A binder for the copper chaperone PCu(A)C from Thermaceae has a mixed surface to satisfy. The site is built mostly from strands and loops, where methionines, valines and alanines lie among histidines, charged side chains and exposed backbone. Covering the nonpolar groups is favorable, but any polar group buried along with them loses its water and needs a new partner.

The target sequence: MRWTALLVLMGVALAQPLRLEQGWVRRVPGDVTAAYMVLYNPGDRPVRIVGASSPIASRVEFHQTTRGGHDHHADLSAMRRVAALVVPARGRLEVLPGGYHLMLYGLREKNPRPLQEGQRVAITLRLEGGGSVTFSLPVETR

The starting binder, a nanobody of 112 residues: EVQLVESGGGLVQAGGSLRLSCVASGIILGLHLMAWYRQPPGNERDWVATIFEDIINYADSVKGRFTVSRDNAKNTLYLQMNSLEPEDTATYYCWDFFLDIWGQGTLVTVSS

The two are predicted to dock like this:
């Protein structure tokens, strides 16, 4: 069948190492915002996410809210950049407010119009070992 | 517990200046994305300015008149407001992007 033949021709490229269970880009003004998502890994190996990009941003970084650590105020909240995110085998990673964030920088350079409620934003995640996945996320005020 | 407490509001004549402060507790303010918003009477909150790392952005309506800054030793965010106009009358709020937490606000009234 023609569709089956297309899937076979693209079979390796159509494998979905990660599934999006929810996600959005936070609607805020200015040059910086964040994307949030819940990712499911149906595979039997952890998936490491080593980079991300979006057409609306000049740069995307992973950040984590942390408490304690190297500061003199061990119970204070701080944000720090992290190099990679890991989705456990047969498990989920939550990138949600108060925890992990996909920080989007340079919005005005790449998207000179303000983000609008319900606007769709492409987020591409780059995986360790090669390959990528792209999700379309709505802009939401939350 | 994280708290943001604004102060420095008051009554000022048009053309005047005020400096607002937002004192933070429970966070290291210099490591968070912080913003100023304002709510004019009977209206929705409007964005004023954002500061994160060395990135600072202003709303077009305040650009050139308002300056955001911070003092990490005092864990305090500032908004210096110059050349104030009656349309700057609003309750001003500081906001933490990562925790989605607001202060109580401080009222600024600009009279003609």
């Amino acid at each position: 069948m023609r569709w089956t033949a297309l899937l076979v021709l693209m079979g390796v490229a159509l494998a979905q190492p990660l599934r999006l269970e929810q996600g959005w880009v936070r609607r805020v003004p200015g040059d910086v915002t964040a994307a949030y998502m819940v990712l499911y890994n149906p595979g039997d190996r952890p998936v490491r996410i080593v980079g991300a990009s979006s057409p609306i941003a000049s740069r995307v970084e992973f950040h984590q809210t942390t408490r304690g650590g190297h500061d003199h105020h061990a119970d204070l909240s701080a944000m720090r950049r992290v190099a990679a995110l890991v989705v456990p085998a047969r498990g989920r990673l939550e990138v949600l407010p108060g925890g992990y964030h996909l920080m989007l920088y340079g919005l005005r350079e790449k998207n000179p119009r303000p983000l609008q409620e319900g606007q769709r934003v492409a987020i591409t995640l780059r995986l360790e070992g090669g390959g990528s996945v792209t999700f379309s996320l709505p802009v939401e005020t939350r | 517990e994280v708290q943001l407490v604004e102060s420095g509001g008051g009554l000022v004549q048009a053309g005047g200046s005020l400096r607002l402060s937002c004192v933070a507790s429970g966070i290291i303010l210099g490591l968070h994305l912080m913003a100023w918003y304002r709510q004019p009477p009977g209206n929705e909150r409007d964005w004023v300015a954002t500061i994160f790392e060395d990135i600072i952005n202003y709303a077009d309506s305040v650009k050139g008149r308002f300056t955001v800054s911070r003092d990490n030793a005092k864990n305090t965010l500032y908004l210096q407001m110059n050349s104030l106009e009656p349309e700057d009358t609003a309750t001003y709020y500081c906001w933490d992007f990562f925790l989605d937490i607001w202060g109580q606000g401080t009222l600024v009234t600009v009279s003609s």

Every structure and every effect on binding described here is computed, not measured. Residues are numbered sequentially along each chain, without an antibody numbering scheme, and CDR1, CDR2 and CDR3 are the nanobody's variable loops. Each step edits the best design so far, called the reference, and is judged against it.

The first step is Asn57→Gly in CDR2. The asparagine rests against target Gly30 and Asp31 and hydrogen-bonds to the backbone of the latter. The binder bearing this edit is predicted to stick about as well as the reference, so the starting design stays. Gly57 makes no lasting contact, and binder Phe52 loses touch with target His63. The asparagine's hydrogen bond may be worth little more than the bonds to water it replaces.

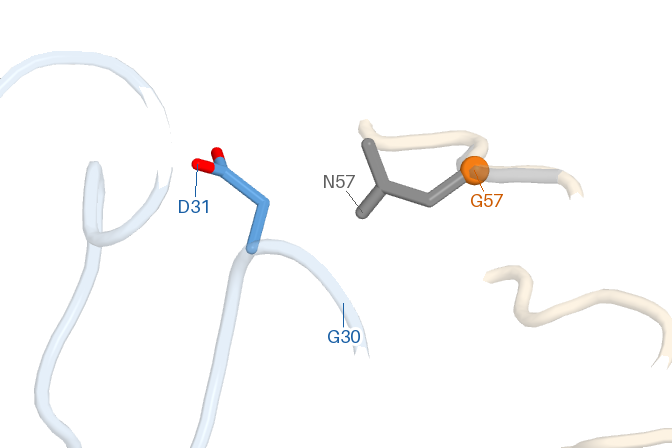
Asn57→Gly beside target Gly30 and Asp31, with the old side chain in gray, the new residue in orange and the target's residues in blue. Each close-up shows one of several predicted models, with close polar atoms joined by dashes; the text counts only contacts that most of the models share.

The second step combines Ile55→Leu in CDR2 with Phe97→Asn and Leu99→Thr in CDR3. Ile55 touches target Val32 and Tyr105, while Leu99 only grazes target Thr65 and Ser77. Phe97 lies among target Arg26, Val28, Thr33, Ala34 and Met103, with a backbone hydrogen bond to the arginine. Predicted binding is severely impaired, and the edits are dropped. The variant cannot be placed reliably on the target. A polar asparagine in that largely nonpolar patch is a plausible cause, though the three effects cannot be separated.

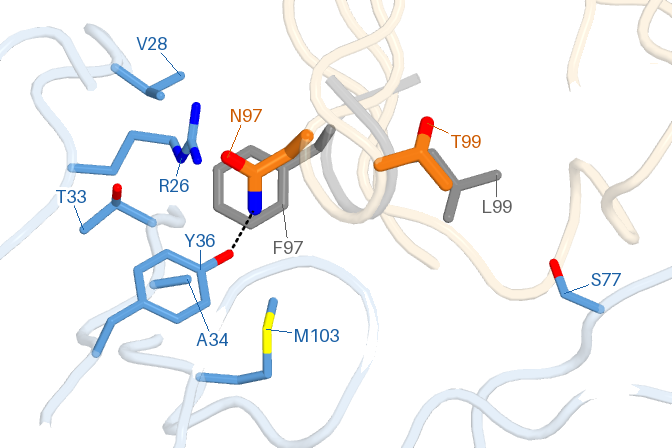
Phe97→Asn and Leu99→Thr, with target residues including Arg26, Val28, Ala34, Ser77 and Met103.

Next comes Ile28→Phe in CDR1, where the isoleucine leans on target Leu76 and pairs its backbone with that of target Ser77. With phenylalanine in place, the binder is predicted to underperform the reference, so isoleucine stays. Phe28 keeps both contacts and adds target Ala78, but the backbone hydrogen bond between binder Phe98 and target Gly98 disappears. Extra bulk in one loop may disturb the seating of another.

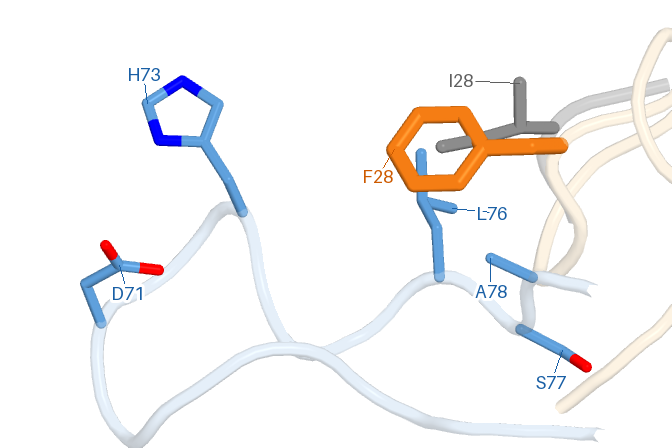
Ile28→Phe near target Asp71, His73, Leu76, Ser77 and Ala78.

The fourth step makes His32→Phe in CDR1 along with Phe97→Leu and Phe98→Arg in CDR3. His32 hydrogen-bonds to target Ser77 and touches target Ala78, and Phe97 occupies the patch around target Ala34. Phe98 lies against target Met79, His101 and Met103. The set appears beneficial to predicted binding and becomes the reference.

The binder shifts. Phe32 meets target Ala78 and Met79, Leu97 meets target Ala34 and Met103, and Arg98 turns to target Thr65 and Ala78 while keeping the backbone bond to target Gly98. Binder Thr50 gains a hydrogen bond to the backbone of target Pro29, and binder Phe52 and Trp95 reach target Val32 and Arg26 respectively, but CDR1 gives up its backbone pairing with target Ser77. Better nonpolar fit may outweigh that loss, although no single edit can take the credit.

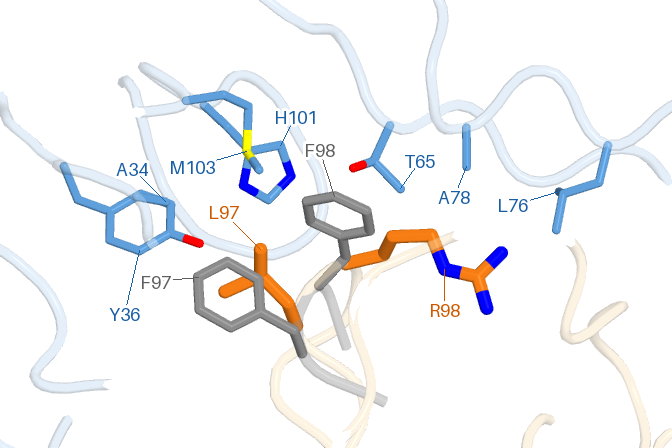
Phe98→Arg and Phe97→Leu, with target residues including Ala34, Thr65, Ala78, His101 and Met103.

The fifth step pairs Phe32→Tyr with Arg98→Phe, altering the ring on target Ala78 and Met79 and the arginine on target Thr65 and Ala78. The computed outcome for engagement of the target is a large loss, and neither edit is kept. No dependable arrangement of the complex emerges. Since the starting design accommodates Phe98, suspicion falls on the new hydroxyl, or on crowding between the two rings.

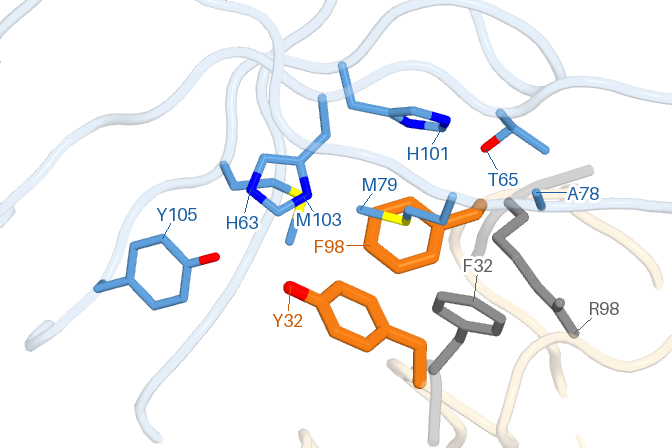
Arg98→Phe and Phe32→Tyr, with target residues including Thr65, Ala78, Met79 and His101.

The sixth step, Phe52→Ile, changes a CDR2 residue that sits against target Val32 and Tyr105. Set against the reference, the variant falls far short in predicted binding and is discarded. Its position on the target is uncertain. A shorter, branched side chain probably cannot supply the reach and flat face of the ring, even though both are hydrophobic.

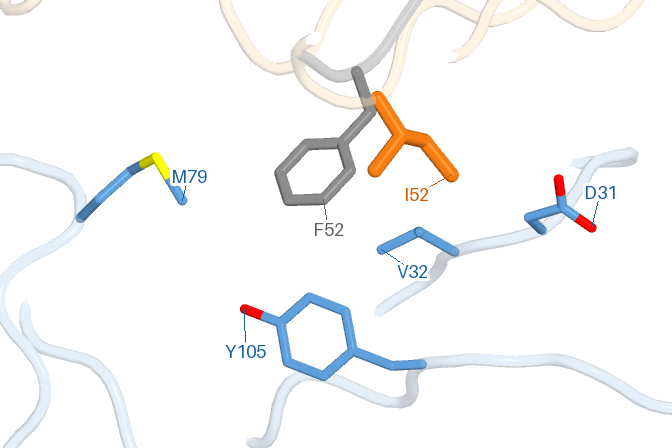
Phe52→Ile laid onto the earlier design's pose, with target Asp31, Val32, Met79 and Tyr105.

Asp100→Arg then reverses a charge in CDR3, where the aspartate forms a salt bridge with target Arg26 and touches target Pro97. The binder bearing arginine is expected to hold on far worse than the reference, which stands. It adopts a different pose, in which Arg100 has no stable partner. The likely reason is that an attraction to the target's arginine has become a repulsion.

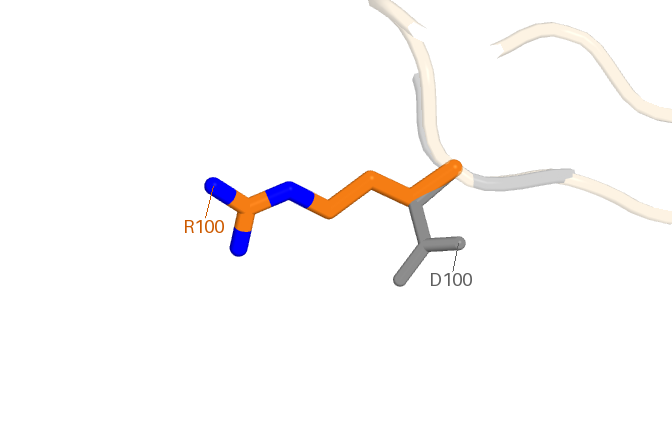
Asp100→Arg with the old binder laid onto the new pose, where no target residue is close enough to be drawn.

The eighth step is Gly26→Leu, at a CDR1 position with no persistent target contact in this reference. Modelled binding is badly impaired, so glycine stays. The complex has no well-defined geometry, and direct contacts do not explain the loss. Glycine permits backbone angles and tight spaces that other residues resist, and the loop may depend on that.

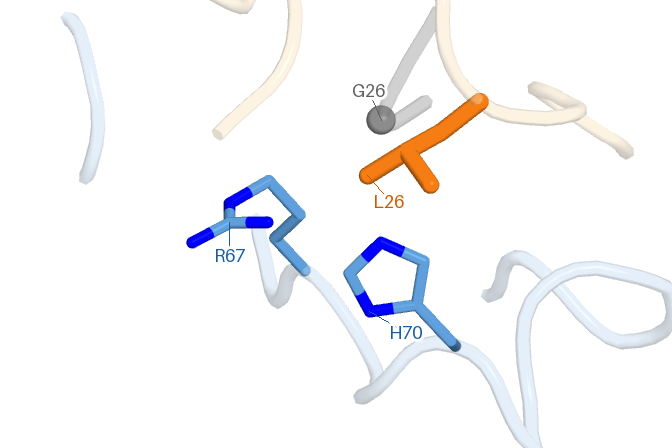
Gly26→Leu laid onto the earlier design's pose, near target Arg67 and His70.

The ninth step, Asp100→Ser, puts a small neutral residue in place of the salt-bridge partner of target Arg26. With serine there, the binder is predicted to trail the reference by a wide margin, and the edit is dropped. No convincing pose is found. Repulsion cannot explain this result, so the two edits at this position together suggest that the carboxylate itself matters.

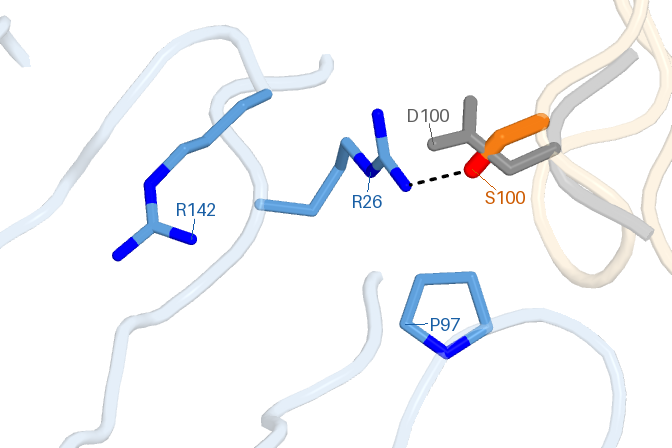
Asp100→Ser with target Arg26, Pro97 and Arg142.

The tenth step joins Met34→Ile in CDR1 to Arg98→His in CDR3. Met34 makes no sustained contact with the target, while the side chain of Arg98 lies along target Thr65 and Ala78. The pair appears beneficial to computed binding and is carried forward as the new reference.

Ile34 also stays clear of the target. His98 settles against target Met79, His101 and Met103, keeps the backbone bond to target Gly98 and adds one to target His101. As the binder shifts, its Gly26 and Ile28 regain their backbone pairing with target Ser77, and its Thr50 lets go of target Pro29. A compact, polar ring may suit this cluster of methionines and histidine, though Ile34 could contribute by adjusting the nanobody's interior.

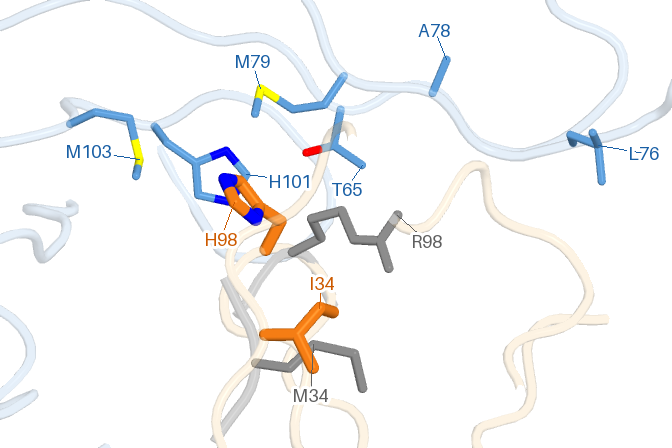
Arg98→His and Met34→Ile, with target residues including Thr65, Ala78, Met79, His101 and Met103.

His98→Gln follows, replacing the ring that lies on target Met79, His101 and Met103. The predicted result for target engagement is a large loss, so histidine is retained. The variant finds no trustworthy placement. Glutamine can mimic some of histidine's hydrogen bonds, which suggests that polarity alone is insufficient and that shape matters too.

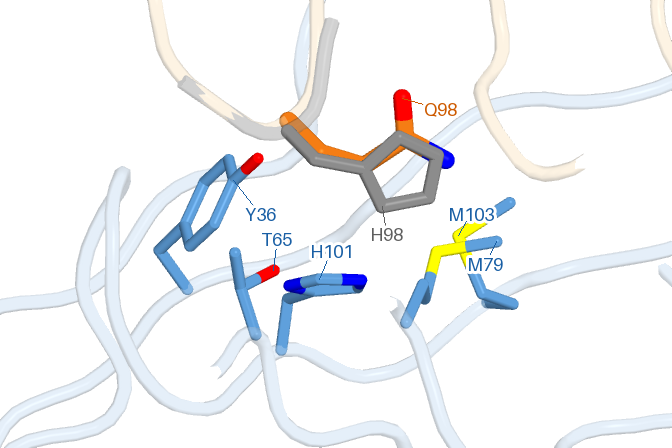
His98→Gln with target Tyr36, Thr65, Met79, His101 and Met103.

The twelfth step is Phe32→Leu, at a ring that now spans target Thr65, Ser77, Ala78 and Met79. In predicted binding, the variant stands far below the reference and is set aside. Its contacts cannot be assigned with confidence. Leucine keeps the nonpolar character but probably cannot cover so broad a patch.

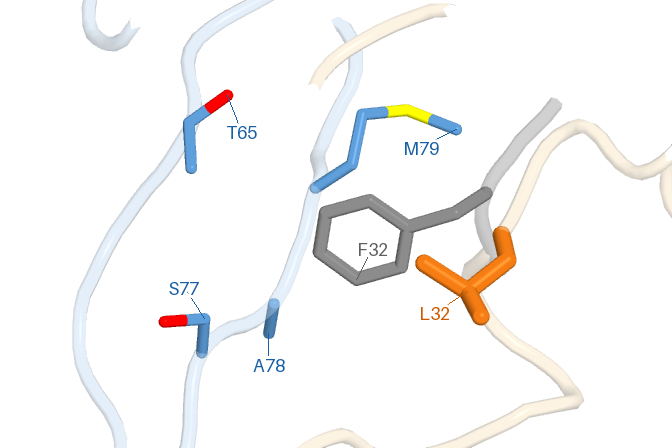
Phe32→Leu with target Thr65, Ser77, Ala78 and Met79.

The thirteenth step edits each loop, with Leu31→Tyr, Tyr58→Asp and His98→Tyr. Leu31 touches target Ala78, Tyr58 has a backbone hydrogen bond to target Arg108, and His98 sits in the cluster around target His101. This binder is predicted to stick far worse than the reference, and none of the edits is kept. Yet Tyr31 adds target Met79, and Tyr98 keeps its neighbors while hydrogen-bonding to target His63. Meanwhile Asp58 hardly reaches target Arg108, and binder Phe32 loses target Thr65. These mixed changes do not readily explain so large a drop.

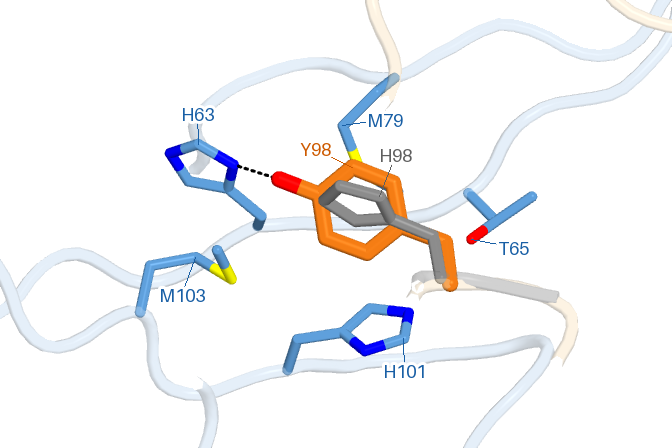
His98→Tyr with target His63, Thr65, Met79, His101 and Met103.

Gly26→Tyr and Leu97→Lys come next. Gly26 now pairs with the backbone of target Ser77, and Leu97 nestles against target Arg26, Ala34 and Met103. Expected binding is greatly impaired, leaving the reference unchanged. The variant has no clear docking position. Lysine would bring a positive charge into a nonpolar patch beside an arginine, but the earlier edit to Gly26 suggests that losing glycine could be enough.

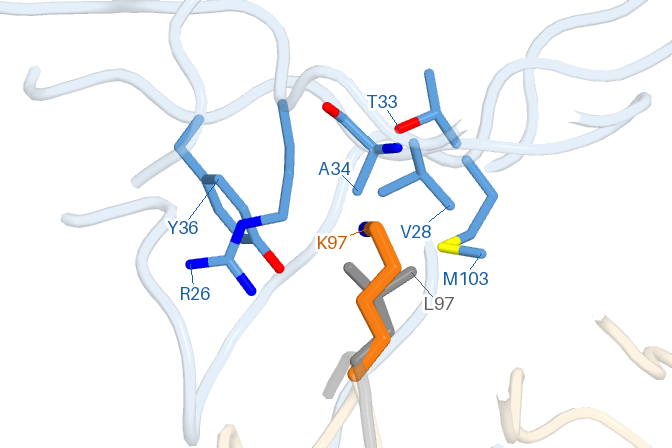
Leu97→Lys laid onto the earlier design's pose, with target residues including Arg26, Ala34, Tyr36 and Met103.

The fifteenth step combines Phe52→Leu with Trp95→Lys and Leu99→Val in CDR3. Phe52 touches target Val32, His63, Met103 and Tyr105, Trp95 covers target Arg26 and Val28, and Leu99 meets target Thr65. With these edits in place, the binder is predicted to fall far behind the reference, and they are dropped. It takes a different pose, with Leu52 moving to the patch around target Ala34 and neither Lys95 nor Val99 holding a contact. Removing two aromatic surfaces plausibly undoes the fit, though the blame cannot be divided.

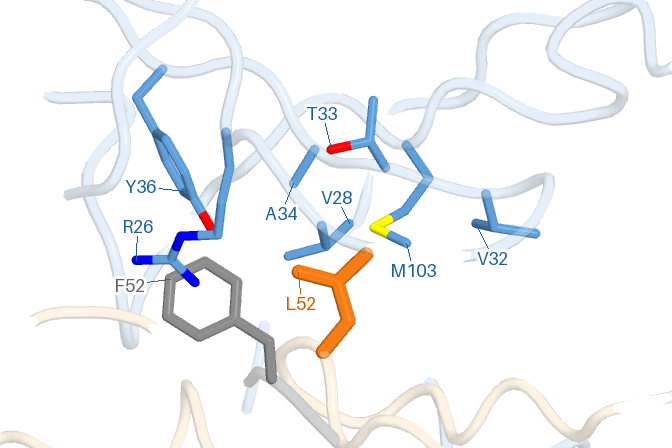
Phe52→Leu with the old binder laid onto the new pose, near target residues including Val28, Val32, Thr33, Ala34 and Met103.

The sixteenth step is Leu99→Tyr, at the CDR3 residue resting on target Thr65. The edit appears beneficial to predicted binding and joins the reference. Tyr99 keeps that contact, extends to target Ser77 and Gly98, and hydrogen-bonds to the serine, which binder Ile27 no longer touches. A longer ring with a polar tip seems well suited to this polar part of the site.

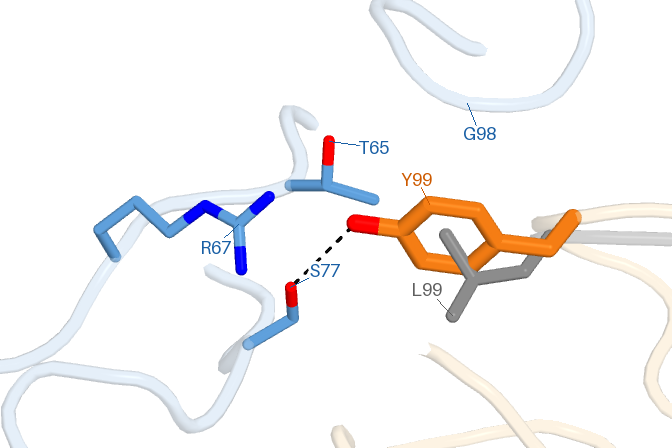
Leu99→Tyr with target Thr65, Arg67, Ser77 and Gly98.

This design is the best overall and is predicted to bind far better than the start. It carries His32→Phe, Met34→Ile, Phe97→Leu, Phe98→His and Leu99→Tyr.

Its sequence: EVQLVESGGGLVQAGGSLRLSCVASGIILGLFLIAWYRQPPGNERDWVATIFEDIINYADSVKGRFTVSRDNAKNTLYLQMNSLEPEDTATYYCWDLHYDIWGQGTLVTVSS

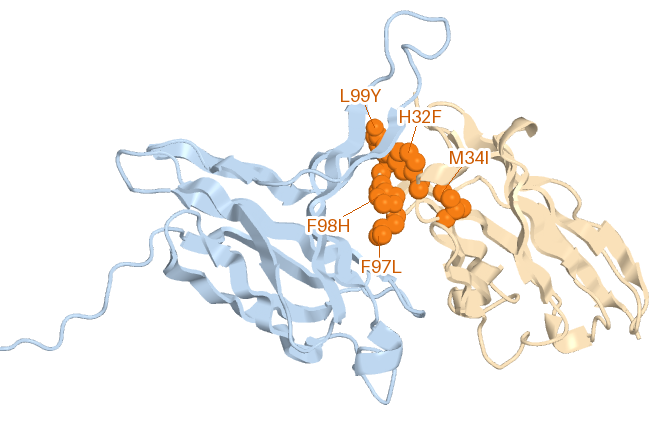
The whole final complex, with the target in pale blue, the binder in pale orange and side chains that differ from the start as orange spheres.

For this target, the predictions favor rings over the nonpolar patches and an acidic partner for its Arg26. Binder Phe32 covers target Ala78 and Met79, and binder Phe52 covers target Val32, Met103 and Tyr105. In CDR3, they favor aspartate at 100 for the salt bridge, tyrosine at 99 to reach target Ser77, and histidine at 98 against target Met79, His101 and Met103. Nonpolar residues at binder positions 95 and 97, here tryptophan and leucine, also look preferable, though that evidence comes only from combined edits. Binder Gly26 and Ile28, whose backbones pair with target Ser77, are worth keeping, whereas the side chain of binder Asn57 appears dispensable.

On the binder, the predictions argue against trading the rings at 32 and 52 for smaller aliphatic groups, removing the charge at 100, placing glutamine at 98, or adding bulk at 26 and 28. Added contacts alone do not ensure better predicted binding, so each side chain has to suit its patch in both shape and polarity.